# A minibinder against a DinB-like protein

The surface covered by the binder combined two features of the target, a DinB-like domain-containing protein from the Terrabacteria group: an exposed, arginine-rich stretch containing a phenylalanine, and a neighbouring helical face lined with histidines and tyrosines.

Target sequence: MDALVTSLTQVLDLLHDDILAAVDPLKDEEVNWVHPPLSNTIGILLRHIAASERYWIGEVAGGRVMHRVRSTEFGRERLSKAPLVDDLRHAHTEVREVVQKLTGADLMAEIEVDLRGSRRRATRAWVVMYSMQHTGYHLGQIQLFKKMATSR

Starting binder, 64 residues: GFEFTPEQAALLDKLLDKGSREAFEEAIAEVRAKAERTGSKSDFDFLEFLQSRAADPNFEHMQP

Co-folded model of the target and the binder:
Amino acid sequence: MDALVTSLTQVLDLLHDDILAAVDPLKDEEVNWVHPPLSNTIGILLRHIAASERYWIGEVAGGRVMHRVRSTEFGRERLSKAPLVDDLRHAHTEVREVVQKLTGADLMAEIEVDLRGSRRRATRAWVVMYSMQHTGYHLGQIQLFKKMATSR
Amino acid sequence: GFEFTPEQAALLDKLLDKGSREAFEEAIAEVRAKAERTGSKSDFDFLEFLQSRAADPNFEHMQP
């Protein structure tokens, strides 16, 4: 297996392990907690991460059709942790499989990417890393929201 | 599932797909006017949601 594929898989697995560890002790109340000036909860972030990784890694890098509807990620209804964690585990498995099927040549190949309405050329490796840095950004938010919601 | 009304969801999908900060700010003005006319909790909640998105210093990170 290509060393780059192995490295991307290891970082993806680390990110998901850290997310699951962060949310494991949380109750539904804490998953739905919102800091007053913000509109995202940990639950919304979990749902968003799963959908975003499916899109960027699964569809953009991997060619799978995901039918993403972005507004469904940010609904304000109360969420339950258990099905969110289950969905995130399934998303992890799905995108991990996509990465494992890419060759080094696939990862070096350039594809067209629509980034915020701007078309650009990027390698599949860039797309996978872009998705992973985005997940890492939200992991940082989850960890901060967790500290706030469980305040001392 | 989500709790946005169909009208709110349609606007949000457009803003999330192609919206600039300026587009969010224009939408905020329109949604505020509607919320003030209706007095609806749903309209004010949606207004607050859009305001939080537009004010986030990491606005661009909410688009992926």
């Amino acid at each position: 297996m290509d060393a780059l594929v192995t490295s991307l898989t290891q970082v993806l697995d680390l990110l998901h392990d850290d997310i699951l560890a962060a949310v494991d002790p949380l109750k539904d109340e804490e998953v739905n907690w919102v800091h007053p000036p913000l509109s995202n909860t940990i639950g919304i972030l979990l749902r968003h991460i799963a959908a975003s990784e499916r899109y960027w890694i699964g569809e953009v890098a991997g060619g799978r059709v995901m039918h993403r509807v972005r507004s469904t990620e940010f609904g304000r209804e109360r969420l339950s942790k258990a099905p969110l964690v289950d969905d995130l585990r399934h998303a992890h498995t799905e995108v991990r499989e996509v990465v494992q099927k890419l060759t080094g040549a696939d990862l070096m190949a350039e594809i067209e990417v629509d980034l915020r309405g701007s078309r650009r050329r990027a390698t599949r490796a860039w797309v996978v890393m872009y998705s992973m840095q985005h997940t890492g950004y939200h992991l940082g938010q989850i960890q901060l929201f967790k500290k706030m919601a469980t305040s001392r | 599932g989500f709790e946005f009304t169909p009208e709110q969801a349609a606007l949000l999908d457009k803003l999330l797909d192609k919206g600039s900060r300026e587009a969010f700010e224009e939408a905020i003005a329109e949604v505020r006017a509607k919320a003030e006319r209706t007095g609806s909790k749903s309209d004010f909640d949606f207004l607050e949601f859009l305001q939080s998105r537009a004010a986030d210093p990491n606005f661009e990170h909410m688009q992926p």

At the start, the binder's first helix lay against target R70, S71 and F74, its third helix also met F74, and its C-terminal segment reached Y130, H134, Y137 and H138. Nothing was tested at the bench, so all structures and binding effects here are computed predictions. Each variant was built from the incumbent, the best design so far, and compared with it. Changes always refer to binder residues.

## Helix 1, helix 3 and the chain ends

Incorporating Q8S and D13H was predicted to reduce affinity. In helix 1, Q8 had no steady target contact, whereas D13 hydrogen-bonded to the side chain and backbone of target S71. The variant had no reliable bound pose, possibly because histidine could not reproduce the short carboxylate's bonds.

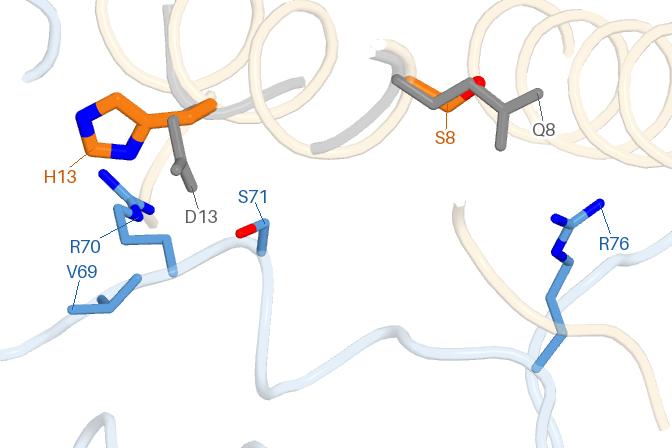
D13H and Q8S laid onto the earlier pose near target R70, S71 and R76, with old side chains gray, new ones orange and target residues blue. Only one of the repeated predictions is pictured each time, with dashes for its possible hydrogen bonds; only those that persist from model to model count as bonds in the text.

For predicted binding, F46V with H61S was harmful. F46 in helix 3 made no lasting target contact, but H61 in helix 4 rested against target Y137 and bonded through its backbone to H134. Serine lacks a ring to stack there, which may be why the complex became uncertain.

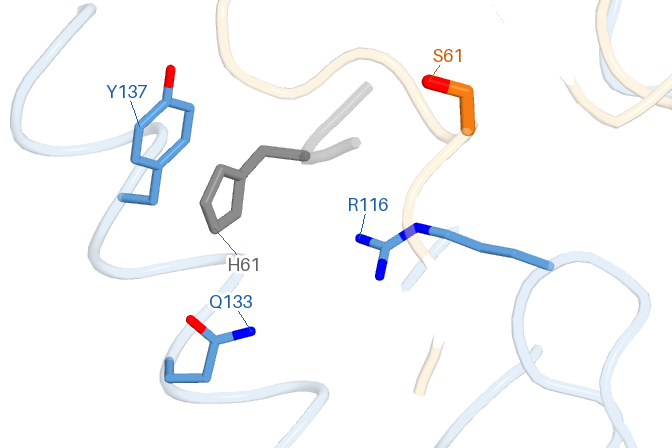
H61S laid onto the earlier pose near target R116, Q133 and Y137.

The variant carrying D45V and F46V was computed to be affinity-lowering. Neither helix 3 residue had steadily touched the target, so contacts did not explain the lack of a dependable pose. Valine is a poor helix former, and the binder's own fold may have suffered.

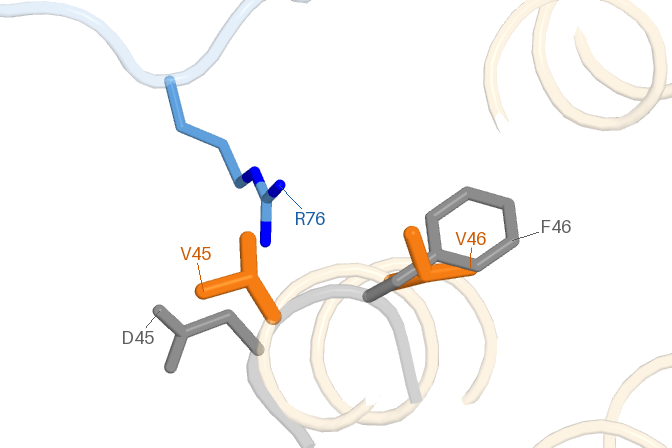
D45V and F46V laid onto the earlier pose near target R76.

Introducing L16N and S42M decreased modelled affinity. L16 in helix 1 had nestled against target R70 and F74, while S42 in helix 3 had no regular partner. No convincing pose emerged, perhaps because a polar amide suited that greasy patch poorly.

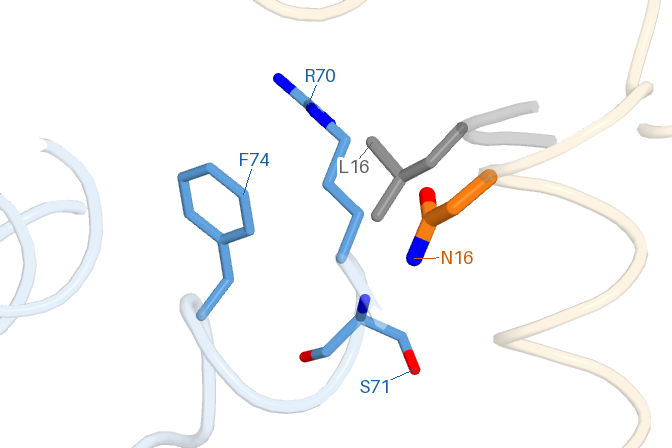
L16N beside target R70, S71 and F74.

Together, F2Y, D13I and L16D were expected to weaken binding. F2, in the N-terminal loop, had only grazed target G75 and E77. The other changes removed the carboxylate facing S71 and put a charge near F74; either could have left the placement uncertain.

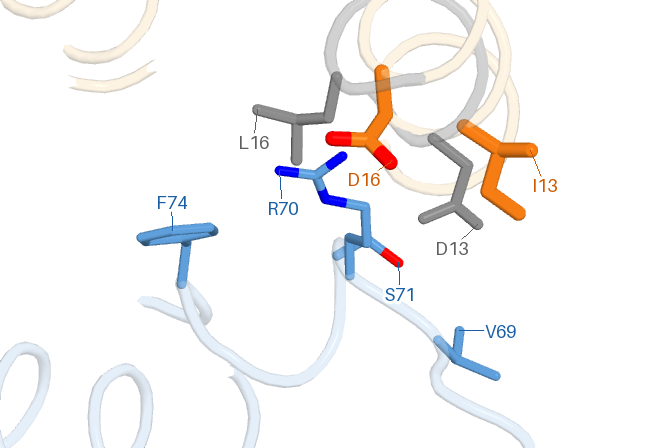
L16D and D13I laid onto the earlier pose near target R70, S71 and F74.

D13N with P64W was detrimental to predicted binding, and the pose was unresolved. The terminal P64 had sat against target Y130 and H134, where tryptophan may have been too bulky. Asparagine also removed the charge facing S71, so the cause was ambiguous.

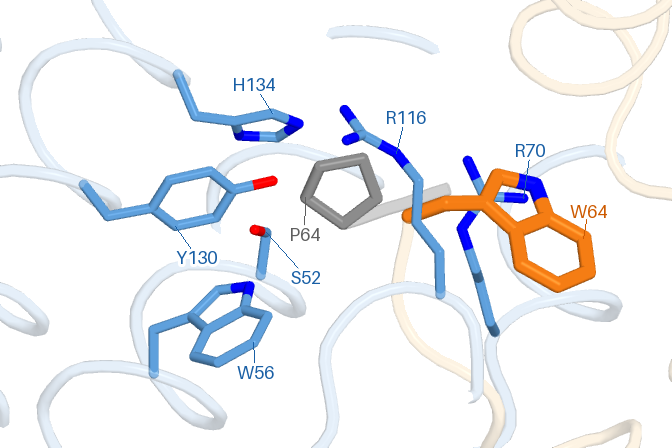
P64W among target S52, W56, Y130 and H134.

The F2L and D17N variant was modelled as affinity-lowering, with no trustworthy pose. F2 had only brushed target G75 and E77, and D17 in helix 1 had only brushed R70. Such faint contacts explained little, although losing a negative charge near arginine could have mattered.

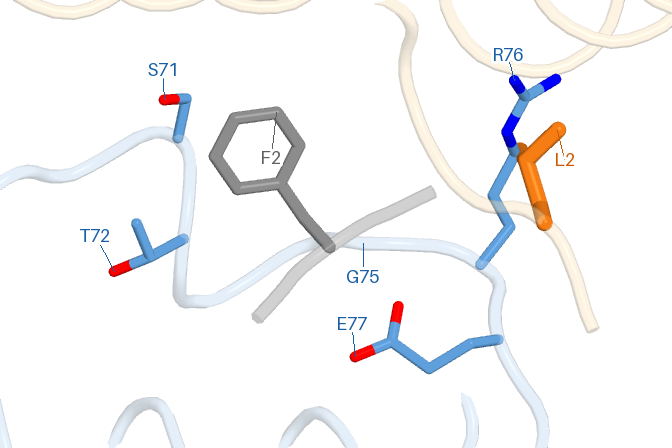
F2L laid onto the earlier pose near target G75, R76 and E77.

Introducing Q8Y and L12Q lowered predicted affinity and left the docking uncertain. Q8 had no steady partner, but L12 leaned on target S71, and glutamine may have weakened that packing or helix 1 itself. The starting design remained the incumbent.

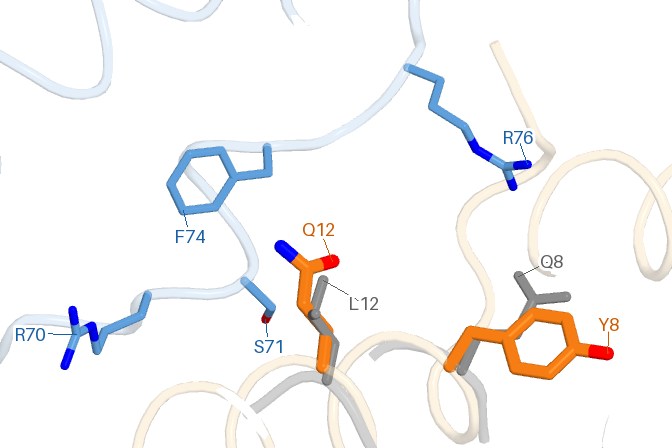
L12Q and Q8Y laid onto the earlier pose near target S71, F74 and R76.

## Around the target's F74 and Y137

Incorporating S52A and R53F was predicted to boost affinity greatly. In helix 3, S52 had skimmed target P37, L38 and S39, while alanine skimmed only S39. F53 met target F74 as arginine had, plausibly with a better, aromatic match. Elsewhere, binder F49 gained packing against R76, N58 against Q141, and P64 a backbone bond to target S52. Neither change was isolated, and both entered the incumbent.

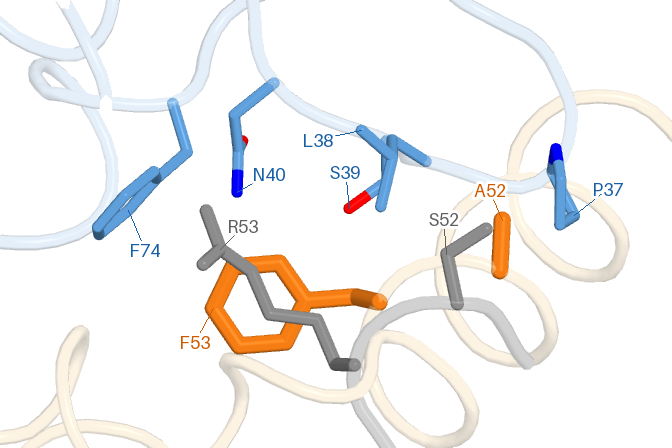
R53F and S52A beside target L38, S39 and F74.

For modelled binding, F4Y, F53T and M62F were very harmful. Binder F4, in the N-terminal loop, and F53 had both touched target F74, while M62 in helix 4 fitted among N40, L45, F74 and H138. An added hydroxyl, a lost ring or a rigid replacement for flexible methionine could each explain why no credible pose remained.

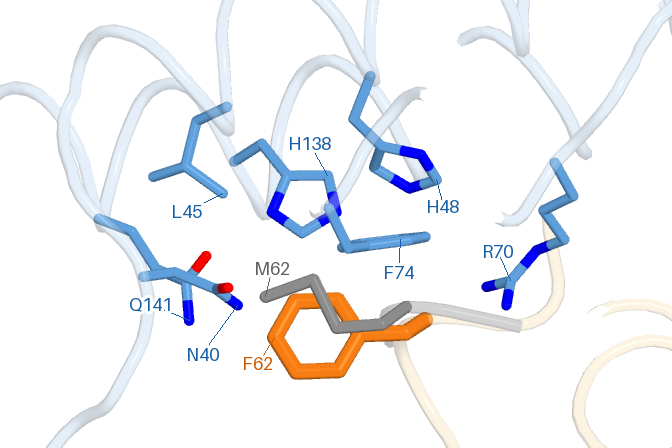
M62F among target N40, L45, F74 and H138.

The L16M and N58D variant was computed to be strongly affinity-lowering. Methionine kept the packing on target R70 and F74 but lost the backbone bond to R70. In the loop before helix 4, D58 still bonded to Y137 and traded packing on Q141 for a hydrogen bond. Binder F2 also lost its packing on R76. These modest shifts hardly explained the drop, though partly burying a charge may have been costly.

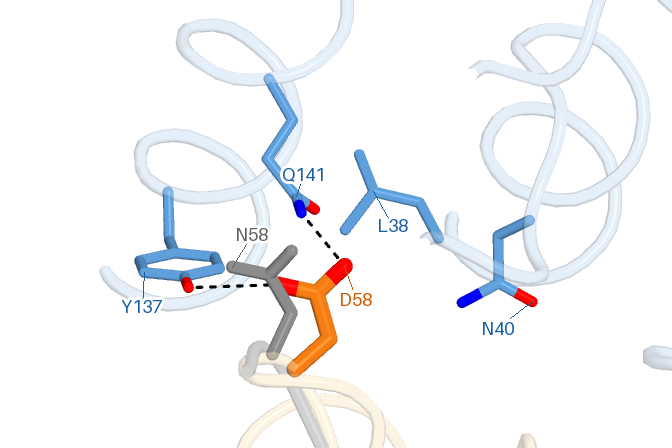
N58D beside target Y137 and Q141.

## The binder's termini and their neighbours

Introducing G1Q, F49Y and P64Q decreased predicted affinity. Residue 1 stayed marginal, and Y49 kept target R76 but lost F74. Q64 added hydrogen bonds to W56, Y130 and Q133, while binder D56 and P57 lost their hold on S39 and L38. New polar bonds evidently did not guarantee a better design.

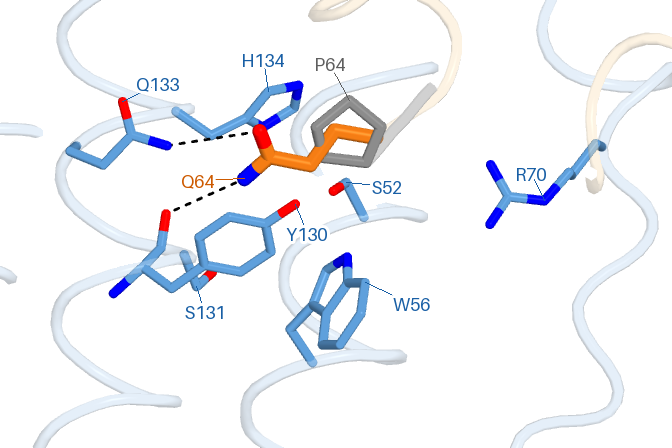
P64Q among target W56, Y130, Q133 and H134.

Incorporating L16F, Q63L and P64I was expected to boost affinity. F16 kept the packing on target R70 and F74 without the backbone bond, while L63 in helix 4 retained its own backbone bond to R70. I64 added packing and a backbone bond to W56 while still meeting Y130 and H134, suggesting a good hydrophobic fit. Binder H61 gained a bond to H48 but lost one to H138. All three changes entered the incumbent, with their shares of the gain unknown.

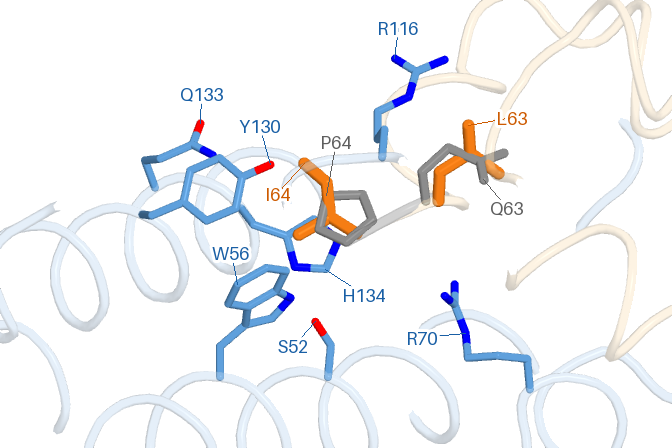
P64I and Q63L near target W56, R70, Y130 and H134.

For predicted binding, F2W with F16L was beneficial. W2 kept the packing on target R76, where a broad indole could suit arginine's flat guanidinium, and the backbone pairing with E77, though not with R76. The restored L16 still met R70 and F74 and bonded through its backbone to R116. Binder D17 gained a salt bridge to R70, while E60 lost one to R116. This variant became the incumbent.

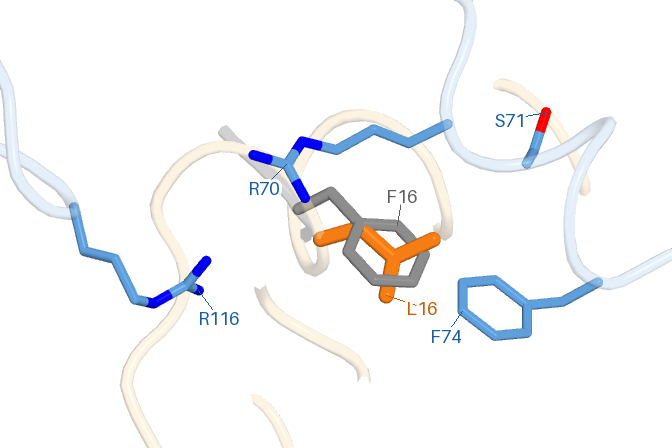
F16L beside target R70, F74 and R116.

## The target's R76 and histidine-lined face

The G1A and F49H variant was modelled as strongly affinity-lowering. Residue 1 remained peripheral, and H49 touched target R76 as phenylalanine had. However, binder F4 lost its packing on R76, even as E60 regained its salt bridge. A smaller, more polar ring may have supported this aromatic cluster less well.

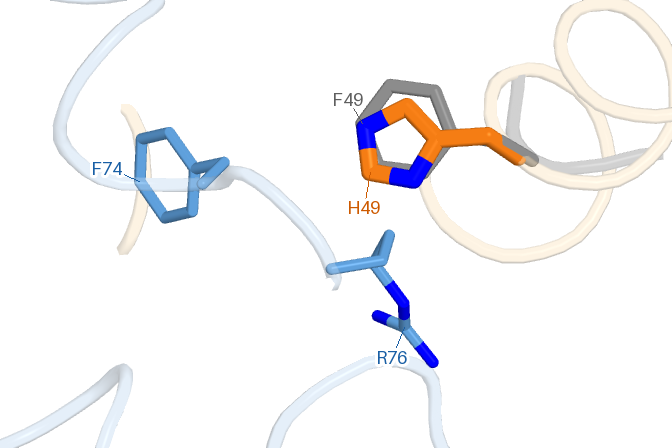
F49H beside target F74 and R76.

Introducing D13P, F53Y and I64L sharply decreased predicted affinity, leaving no reliable pose. Proline removed the carboxylate that bonded to target R70 and S71 and probably disturbed helix 1. The added hydroxyl near F74 and the altered branching near W56 could not be judged separately.

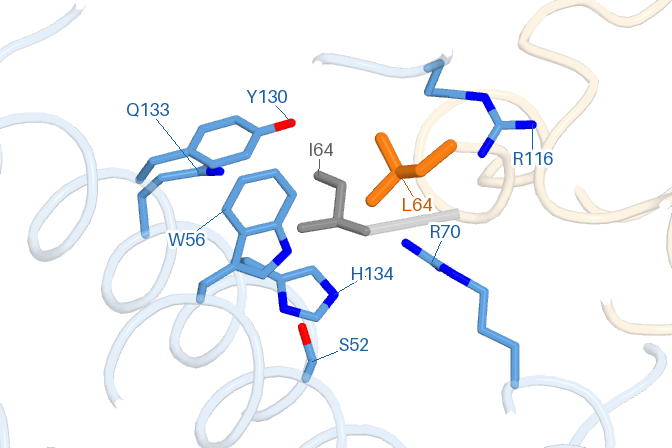
I64L laid onto the earlier pose near target W56, Y130 and H134.

Incorporating L15E, A52T and H61T was predicted to reduce affinity. In helix 1, E15 lost leucine's backbone bond to target R116, and binder L63 lost its packing there. T52 pressed more closely on S39. T61 still touched Y137 and now packed on H138 instead of H134, but lost backbone bonds to H48 and H138, which may have loosened the C-terminal segment.

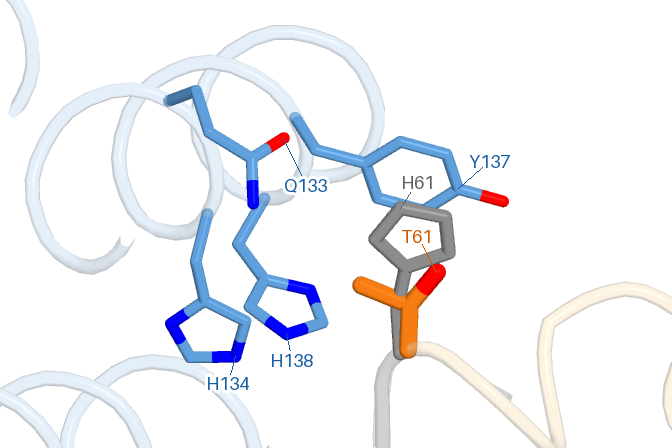
H61T beside target H134, Y137 and H138.

## What the target wants from a binder

The best design carried F2W, S52A, R53F, Q63L and P64I. It had a confidently modelled interface and was predicted to bind far better than the start.

Final binder: GWEFTPEQAALLDKLLDKGSREAFEEAIAEVRAKAERTGSKSDFDFLEFLQAFAADPNFEHMLI

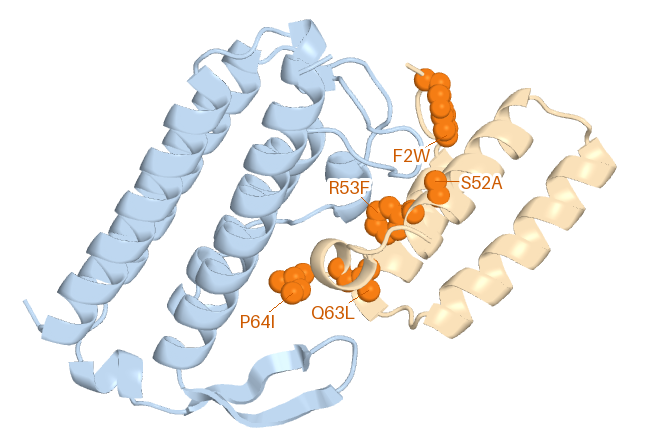
The final complex, with the target pale blue, the binder pale orange and side chains differing from the start as orange spheres.

The predictions favored hydrophobic cover for target F74 and R76, supplied by aromatic binder residues W2, F4, F49 and F53, with leucine at 16. Beside target R70 and S71, they favored keeping binder L12 and the carboxylates D13 and D17. Along the histidine-lined face, they favored a neutral N58 and the H61 ring against Y137, a flexible M62 near L45 and H138, and L63 and I64 reaching R116 and W56 respectively.

Variants that made the hydrophobic positions more polar, replaced D13 or H61, or put valines in helix 3 all fared worse in the predictions. Because changes always came in groups, these preferences are inferences about combinations, and no single substitution was shown to be responsible.